Engineer: The target is a sulfurtransferase from Gammaproteobacteria: MNPARRITWPRDADGFLLDWHDWNESCAELLASEEHLVLTPAHHEILLMLRAYYARHAHSPAMRALVSLTRRELGPDKGRSIYLLQLFPGSPARLASKIAGLPKPEHCL

The starting design is an antibody Fv: VH: QVQLKESGPGLVAPSQSLSITCTVSGFSLTSYVVNWIRQPPGKGLEWLGMITAPGNTGYNSALKSRLSITKDNSKSQVFLKMNSLQTDDTARYYCARLDSLGDVLLGLGYWGQGTLVTVSA VL: DIQMTQTTSSLSASLGDRVTISCRASHDIDDELNWYQQKPDGTLKLLIYYADSLYSGVPSRFSGSGSGTDYSLTISNLEQEDVATYFCQQTESSPWTFGGGTKLEIK

Predicted structure:
């Protein structure tokens, strides 16, 4: 029995949400829990920033663009690679985009 | 002076679990990211994962189902647990501190001496 | 995963030589590449970060270069203390992968 499976959130083979319009806070919490991540307000502001970016540009930002976007939108204290790494360990751009219900960033494998 | 030191069981039987402790001094775990790396004898280095200052973790996807990294900030200790050990998990296990300056990551600037773990029947 | 390849596994050189160790990534890593030295006793030290930047306390005879997928570590004026194995590491994408290492010996 797999009670955690949600048939209302179709995903691709890598676990990314197929339709970014299906995303909500419950979806974000499910995606984060699969990555062993507990979302805080700091996480949420990054996720919402990414979704707004995707709405304008129709692609997820790669790491350099994510750092630059964060600096522009949230200030120089948060627009740092270490800040993003500490919220989304390992691959911040890929992990944050996945939890935000967005496609893989460019150049991400 | 920044120091990290790993302490582990030495010898473990296959299918059992590994627990290693990294004890740190000269810095606070509330301010720095700690990584785990292993090296099988005579071979290269393999990144296992990290635990960040706020406590978020990231893992090597090849090993993710078997790994758990936790810490106790008040004891200055980081813990590595790995389940379902096999003989090819025999390696020297290191903890290392990630350094950064401004918006640039500097890499693993401080390493422990490593602790050898042998998985043998 | 991004594979990091150090084609030369072992290298012999003389004191005073200039040696170059190569590292190739399977994908563009945007200069997110570090170099580490592992002494024969197993001690690891960071030498170079972000492809070409010298870490604090590292002698200036070490230098890094490259971009994209092709990177190099150069050791000028080789000294006996440089006997070690050298590893590159990428941090562009998880997992953070290392090259297989290049063992440097003095002949």
């Amino acid at each position: 029995m797999n009670p955690a499976r949600r048939i209302t959130w179709p995903r691709d083979a890598d676990g990314f949400l197929l339709d970014w319009h299906d995303w909500n806070e419950s979806c974000a919490e499910l995606l984060a829990s699969e990555e062993h991540l507990v979302l805080t307000p700091a996480h949420h502001e990054i996720l919402l920033m990414l979704r707004a970016y995707y709405a304008r540009h129709a692609h997820s930002p790669a790491m350099r663009a994510l750092v630059s976007l964060t600096r522009r939108e949230l200030g120089p204290d948060k627009g740092r690679s270490i800040y993003l790494l500490q919220l989304f360990p390992g691959s911040p751009a890929r992990l944050a985009s996945k939890i935000a219900g967005l496609p893989k960033p460019e150049h991400c494998l | 002076q920044v120091q990290l030191k790993e302490s582990g069981p030495g010898l473990v039987a296959p299918s059992q679990s590994l627990s290693i402790t990294c004890t740190v001094s000269g810095f606070s775990l509330t301010s720095y990211v700690v990584n785990w790396i292993r090296q099988p004898p005579g071979k290269g280095l393999e990144w296992l994962g990290m635990i960040t200052a706020p406590g978020n973790t990231g893992y090597n996807s090849a090993l993710k189902s078997r790994l758990s990294i936790t810490k106790d900030n008040s004891k200055s200790q980081v813990f590595l647990k790995m389940n379902s050990l096999q003989t090819d998990d025999t390696a020297r296990y290191y903890c290392a501190r990630l350094d950064s300056l401004g918006d640039v990551l500097l890499g693993l600037g401080y390493w422990g001496q490593g602790t050898l773990v042998t998985v043998s029947a | 995963d991004i594979q990091m390849t150090q084609t030369t596994s072992s290298l012999s050189a003389s004191l005073g030589d200039r040696v170059t160790i190569s590292c190739r990534a399977s994908h563009d890593i945007d200069d997110e590449l570090n170099w580490y030295q592992q002494k024969p006793d197993g001690t690891l030290k960071l030498l170079i970060y972000y492809a070409d930047s010298l870490y604090s306390g590292v002698p200036s005879r070490f230098s890094g270069s490259g971009s994209g997928t092709d990177y190099s570590l150069t050791i000028s004026n080789l000294e006996q203390e440089d006997v070690a194995t050298y590893f590159c590491q990428q941090t562009e994408s998880s997992p953070w992968t290392f090259g297989g290492g290049t063992k440097l010996e003095i002949k």

How does it sit on the target?

Analyst: The structures and the effect of every mutation are inferred from computed predictions, not measured. Numbering is sequential along each chain rather than following an antibody scheme.

VH V33, T52, P54 and N56 surround target Q86, with VH T52 and N56 hydrogen bonding to its backbone. VH M50, S100 and L105 and VL W96 together cover target I82, L85 and P89. VH K64, VH D103 and VL D30 form salt bridges with target E35, R71 and R64, respectively. VL S94 rests against target G90 and S91, and VL H27 against target L109.

Engineer: Is VH L98W a gain-of-affinity mutation?

Analyst: No, predicted affinity falls sharply. This CDR-H3 leucine only grazes target I82 and L85, and with tryptophan the antibody has no reliable placement. The large ring may not fit there.

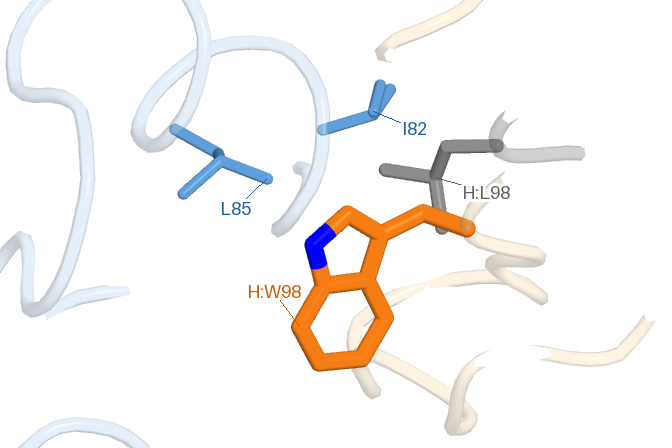
VH L98W beside target I82 and L85, with the old side chain gray, the new one orange and target residues blue. Each close-up shows one of several predicted models, with close polar atoms joined by dashes; the discussion ignores those that don't recur across predictions.

Engineer: True or false: with VH L98N, the antibody no longer binds as well as the parent sequence.

Analyst: True, it is predicted to bind far less well, and its pose is uncertain. Since both a bulkier and a more polar residue fare badly, the site probably suits a moderate hydrophobic side chain.

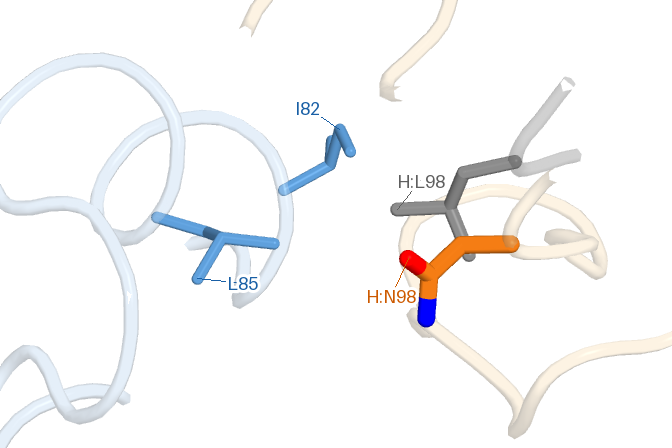
VH L98N beside target I82 and L85.

Engineer: Does VH V33P with VH T52I reduce binding?

Analyst: Yes, it greatly reduces predicted binding, leaving no dependable pose. Both original residues, in CDR-H1 and CDR-H2, touch target Q86. Isoleucine lacks the hydroxyl that bonds to its backbone, and proline may distort the loop, but either could be responsible.

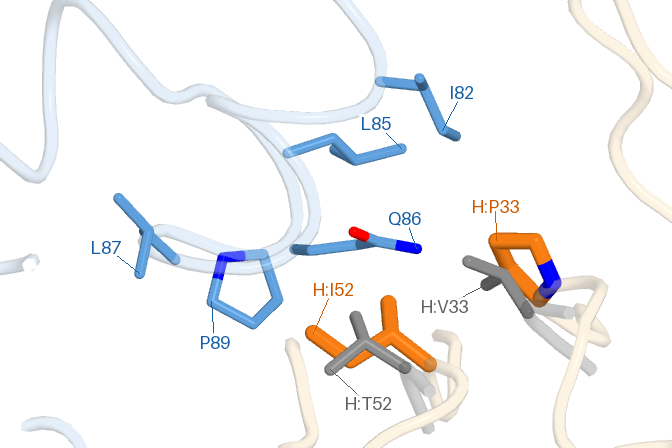
VH T52I and V33P with target I82, L85, Q86, L87 and P89.

Engineer: Is the design with VH V33F, VH S100M and VL H27F predicted to bind more strongly?

Analyst: No, it appears to bind much more weakly. The original residues meet target Q86, I82 and L109, respectively. All three grow, so crowding is plausible, but no clear pose emerges to show where.

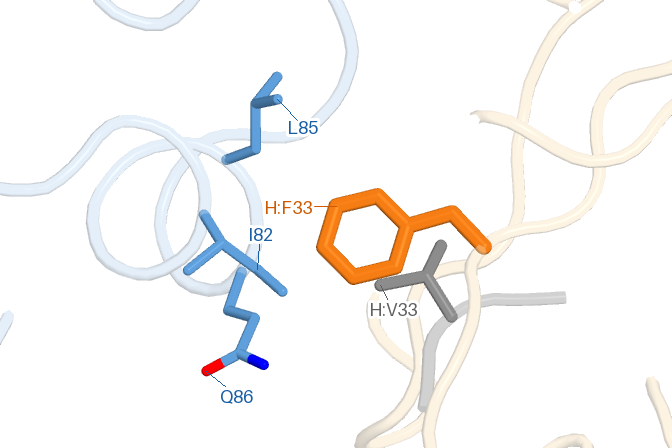
VH V33F with target I82, L85 and Q86.

Engineer: Assume VH N56L and VL D30Q are introduced. Is binding predicted to drop?

Analyst: Yes, it is predicted to drop steeply, with no settled pose. Leucine cannot reproduce the hydrogen bond from VH N56 to the backbone of target Q86, and glutamine lacks the charge that pairs VL D30 with target R64. Either loss could matter.

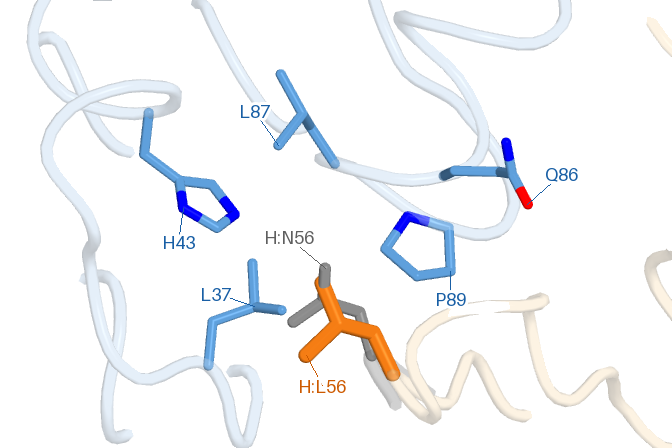
VH N56L with target L37, H43, Q86, L87 and P89.

Engineer: If we swap in VH T57K, does the antibody hold on any differently?

Analyst: Yes, it is predicted to hold on better, and this becomes the parent sequence. The CDR-H2 threonine brushes target H36 and P89, while lysine brushes target E35 and P89. A positive charge near that glutamate may help, though such faint contacts don't establish the cause.

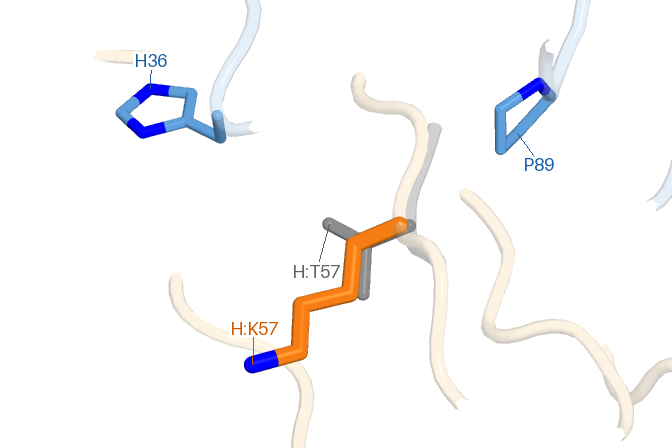
VH T57K beside target H36 and P89.

Engineer: Is VH A53L with VL D28E a gain-of-affinity pair?

Analyst: No, computed affinity is much lower, and the new contacts are uncertain. VH A53 hydrogen bonds through its backbone to target Q86, while VL D28 only skims target H107. Leucine might displace CDR-H2, but its effect can't be separated from the glutamate's.

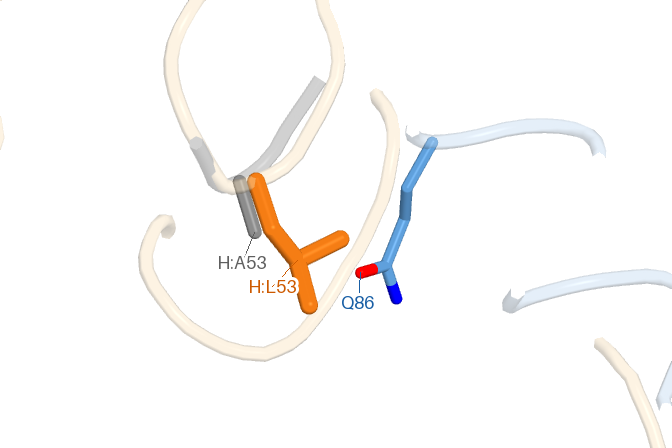
VH A53L beside target Q86.

Engineer: True or false: with VH V33I, A53I and N56G, the antibody binds less well than the parent sequence.

Analyst: True, modelled binding is far weaker, with no trustworthy pose. All three original residues engage target Q86. The isoleucines may crowd it, while glycine removes a side chain that both hydrogen bonds there and lies against target L37 and P89.

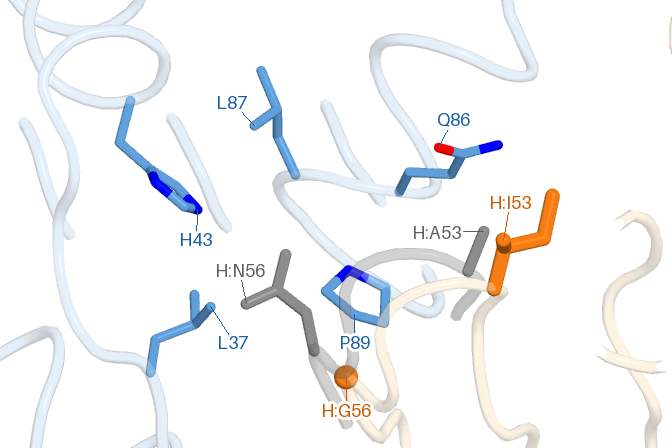
VH N56G and A53I with target L37, H43, Q86, L87 and P89.

Engineer: Do VL D30A and D31Y reduce binding?

Analyst: Yes, they reduce predicted binding. In the parent sequence, both CDR-L1 aspartates form salt bridges with target R64, and neither replacement keeps a consistent contact. That suggests the arginine favors negative charge nearby.

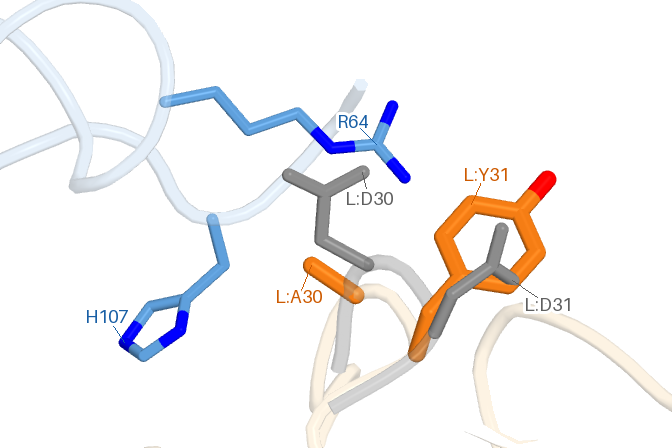
VL D30A and D31Y with target R64 and H107.

Engineer: Is the design with VL Y50N and W96G predicted to bind more strongly?

Analyst: No, its expected binding is much weaker. VL Y50 in CDR-L2 hydrogen bonds to target R64. VL W96 in CDR-L3 lies against target L85 and G90 and bonds to the glycine's backbone. Neither replacement stays in contact, so either could account for the fall.

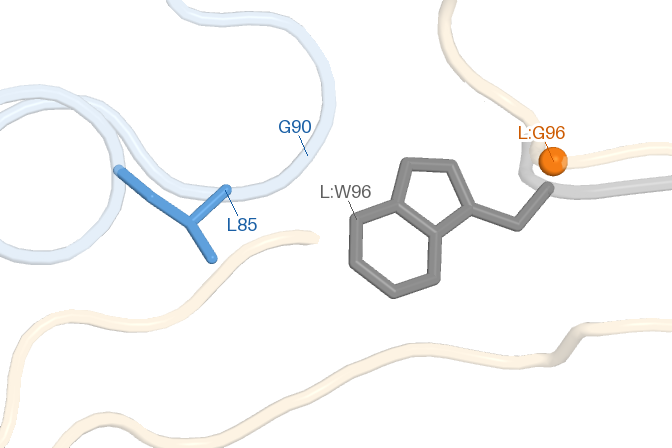
VL W96G beside target L85 and G90.

Engineer: Assume VH Y59L, VL Y50D and VL S93L are introduced. Is binding predicted to drop?

Analyst: No, it's predicted to rise, and all three join the parent sequence. VL S93 hardly reaches target S91, whereas leucine settles against target L109. Meanwhile, VH position 59 loses its contact with target H36, and VL positions 50 and 31 lose their bonds to target R64. The new hydrophobic contact may outweigh those losses, though this design doesn't isolate it.

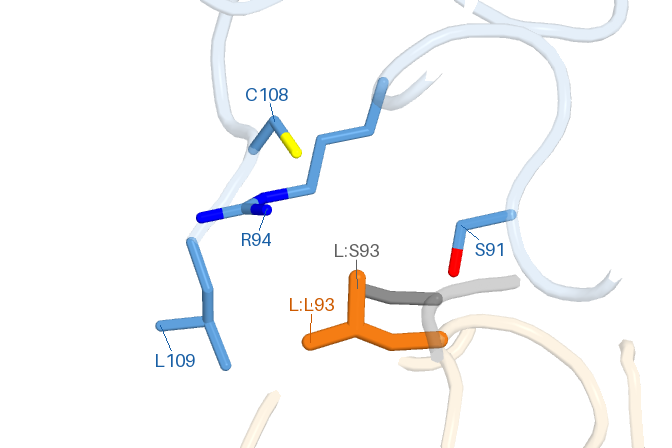
VL S93L with target S91, R94, C108 and L109.

Engineer: If we swap in VL W96L, does the antibody hold on any differently?

Analyst: Yes, it is predicted to lose much of its hold. Leucine only grazes target G90, giving up the hydrogen bond to its backbone and the packing against target L85. VL L93 gains contact with target R94, but that doesn't compensate. Tryptophan's broad ring and NH donor probably both contribute.

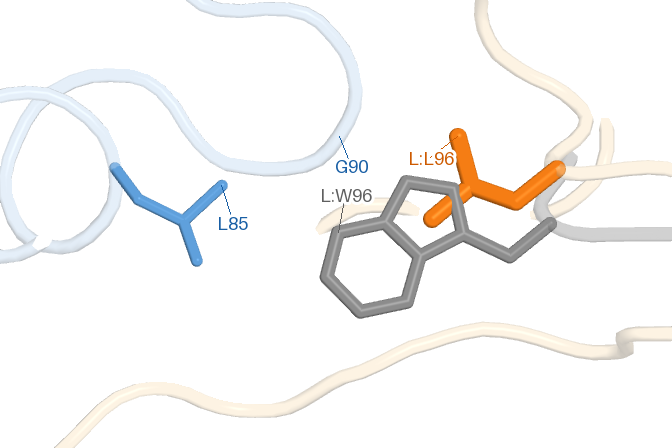
VL W96L beside target L85 and G90.

Engineer: Do VH T52N, N56I and S100L together give a gain in affinity?

Analyst: No, predicted affinity drops heavily, and the pose is unresolved. The mutations replace both side chains that bond to the backbone of target Q86 and enlarge the serine beside target I82. Disturbing those bonds is a plausible but unproven cause.

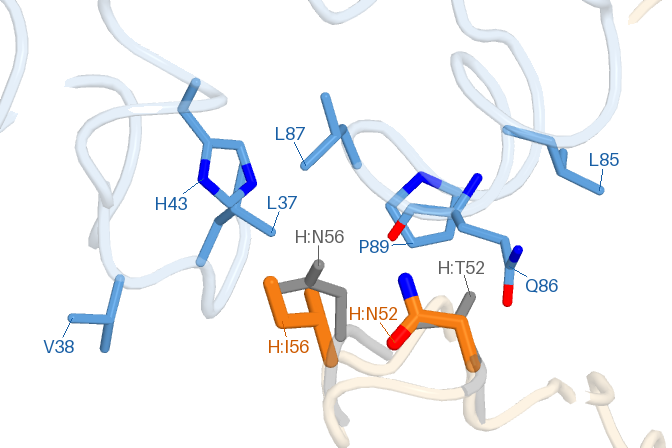
VH N56I and T52N, laid onto the parent sequence's pose, with target residues including L37, Q86 and P89.

Engineer: True or false: with VH P54A, the antibody no longer binds as well as the parent sequence.

Analyst: True, it is expected to bind far less well. Proline presses against target Q86, which alanine scarcely reaches. The rigid ring may also hold CDR-H2 in shape for the neighboring hydrogen bonds.

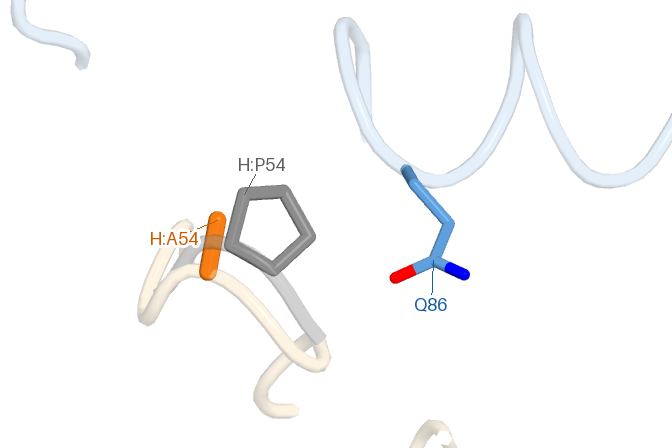
VH P54A beside target Q86.

Engineer: Does VH M50E reduce binding?

Analyst: Yes, computed binding falls by a wide margin, with no convincing placement. This CDR-H2 methionine lies against target L85 and P89, and burying a charged glutamate on that nonpolar surface is likely to be costly.

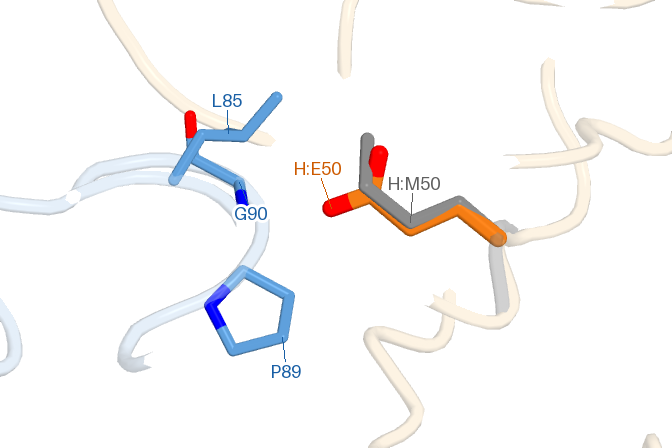
VH M50E, laid onto the parent sequence's pose, with target L85, P89 and G90.

Engineer: Is the design with VL H27W and E92D predicted to bind more strongly?

Analyst: Yes, predicted binding is stronger, and both enter the parent sequence. Histidine touches target L109, while tryptophan covers target C108 and L109 and hydrogen bonds to the backbone of target H107. VL position 92 just brushes target S91 either way, and VH D103 loses its packing against target R80. Tryptophan looks the likelier contributor, though the mutations come together.

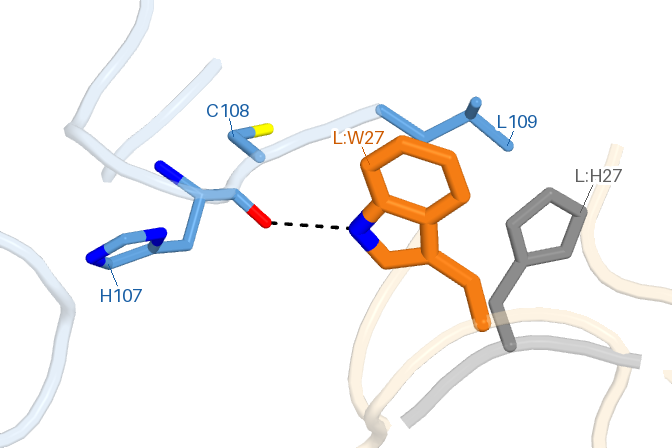
VL H27W with target H107, C108 and L109.

Engineer: Assume VH G102D and VL I29V are introduced. Is binding predicted to drop?

Analyst: No, it's predicted to stay about level, so the parent sequence is kept. The glycine lightly touches target R80 and I82. The aspartate has no lasting contact, nor does either residue at VL position 29. In CDR-H3, VH L105 leaves target S81, I82 and L85, but VH L106 takes over the first two, and VH D103 gains a backbone-to-backbone hydrogen bond with target S81. These shifts may cancel out.

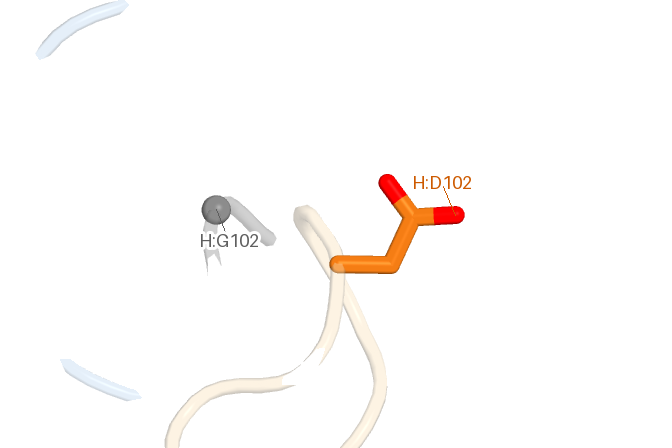
VH G102D, with no target residue close enough to draw.

Engineer: If we swap serine back in with VL L93S, does the antibody hold on any differently?

Analyst: Yes, its predicted hold is far weaker. Leucine rests against target R94 and L109, while serine merely skims target S91 and C108. A new hydrogen bond from VL D92 to target H107 doesn't make up the difference. This isolates the leucine's value in this background, probably through its packing.

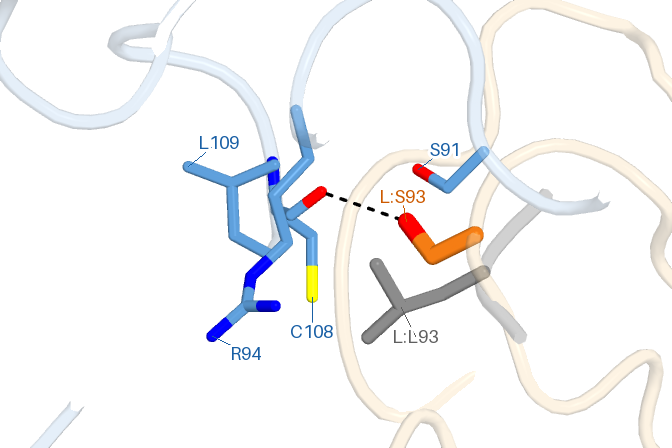
VL L93S with target S91, R94, C108 and L109.

Engineer: Which design is best overall?

Analyst: The one carrying VH T57K and Y59L with VL H27W, Y50D, E92D and S93L. It is predicted to bind far better than the starting design, with a confidently modelled interface.

Its sequence is: VH: QVQLKESGPGLVAPSQSLSITCTVSGFSLTSYVVNWIRQPPGKGLEWLGMITAPGNKGLNSALKSRLSITKDNSKSQVFLKMNSLQTDDTARYYCARLDSLGDVLLGLGYWGQGTLVTVSA VL: DIQMTQTTSSLSASLGDRVTISCRASWDIDDELNWYQQKPDGTLKLLIYDADSLYSGVPSRFSGSGSGTDYSLTISNLEQEDVATYFCQQTDLSPWTFGGGTKLEIK

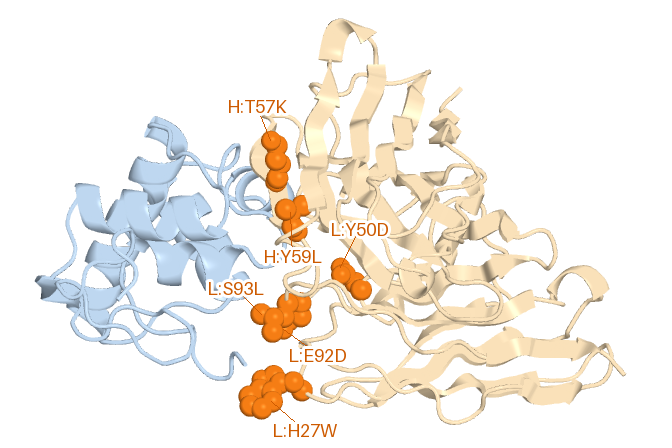
The whole final complex, with the target pale blue, the binder pale orange and side chains that differ from the start as orange spheres.

Engineer: What does this target want from a binder?

Analyst: Around target Q86, the predictions favor keeping a close fit: compact VH V33 and A53, rigid VH P54, and hydrogen bonding side chains at VH T52 and N56. Of these, only the proline is supported by a single mutation. Beside target I82, L85 and P89, they favor the nonpolar VH M50 and L98, along with VL W96, which also bonds to the backbone of target G90.

Near target L109, they favor larger hydrophobic side chains: leucine at VL position 93 and probably tryptophan at VL position 27. They also prefer lysine to threonine at VH position 57, and seem to favor an acidic CDR-L1 residue facing target R64.

They argue against crowding target Q86 or removing its hydrogen bond partners, putting glutamate at VH position 50, making VH position 98 bulky or polar, and shrinking VL L93 or W96.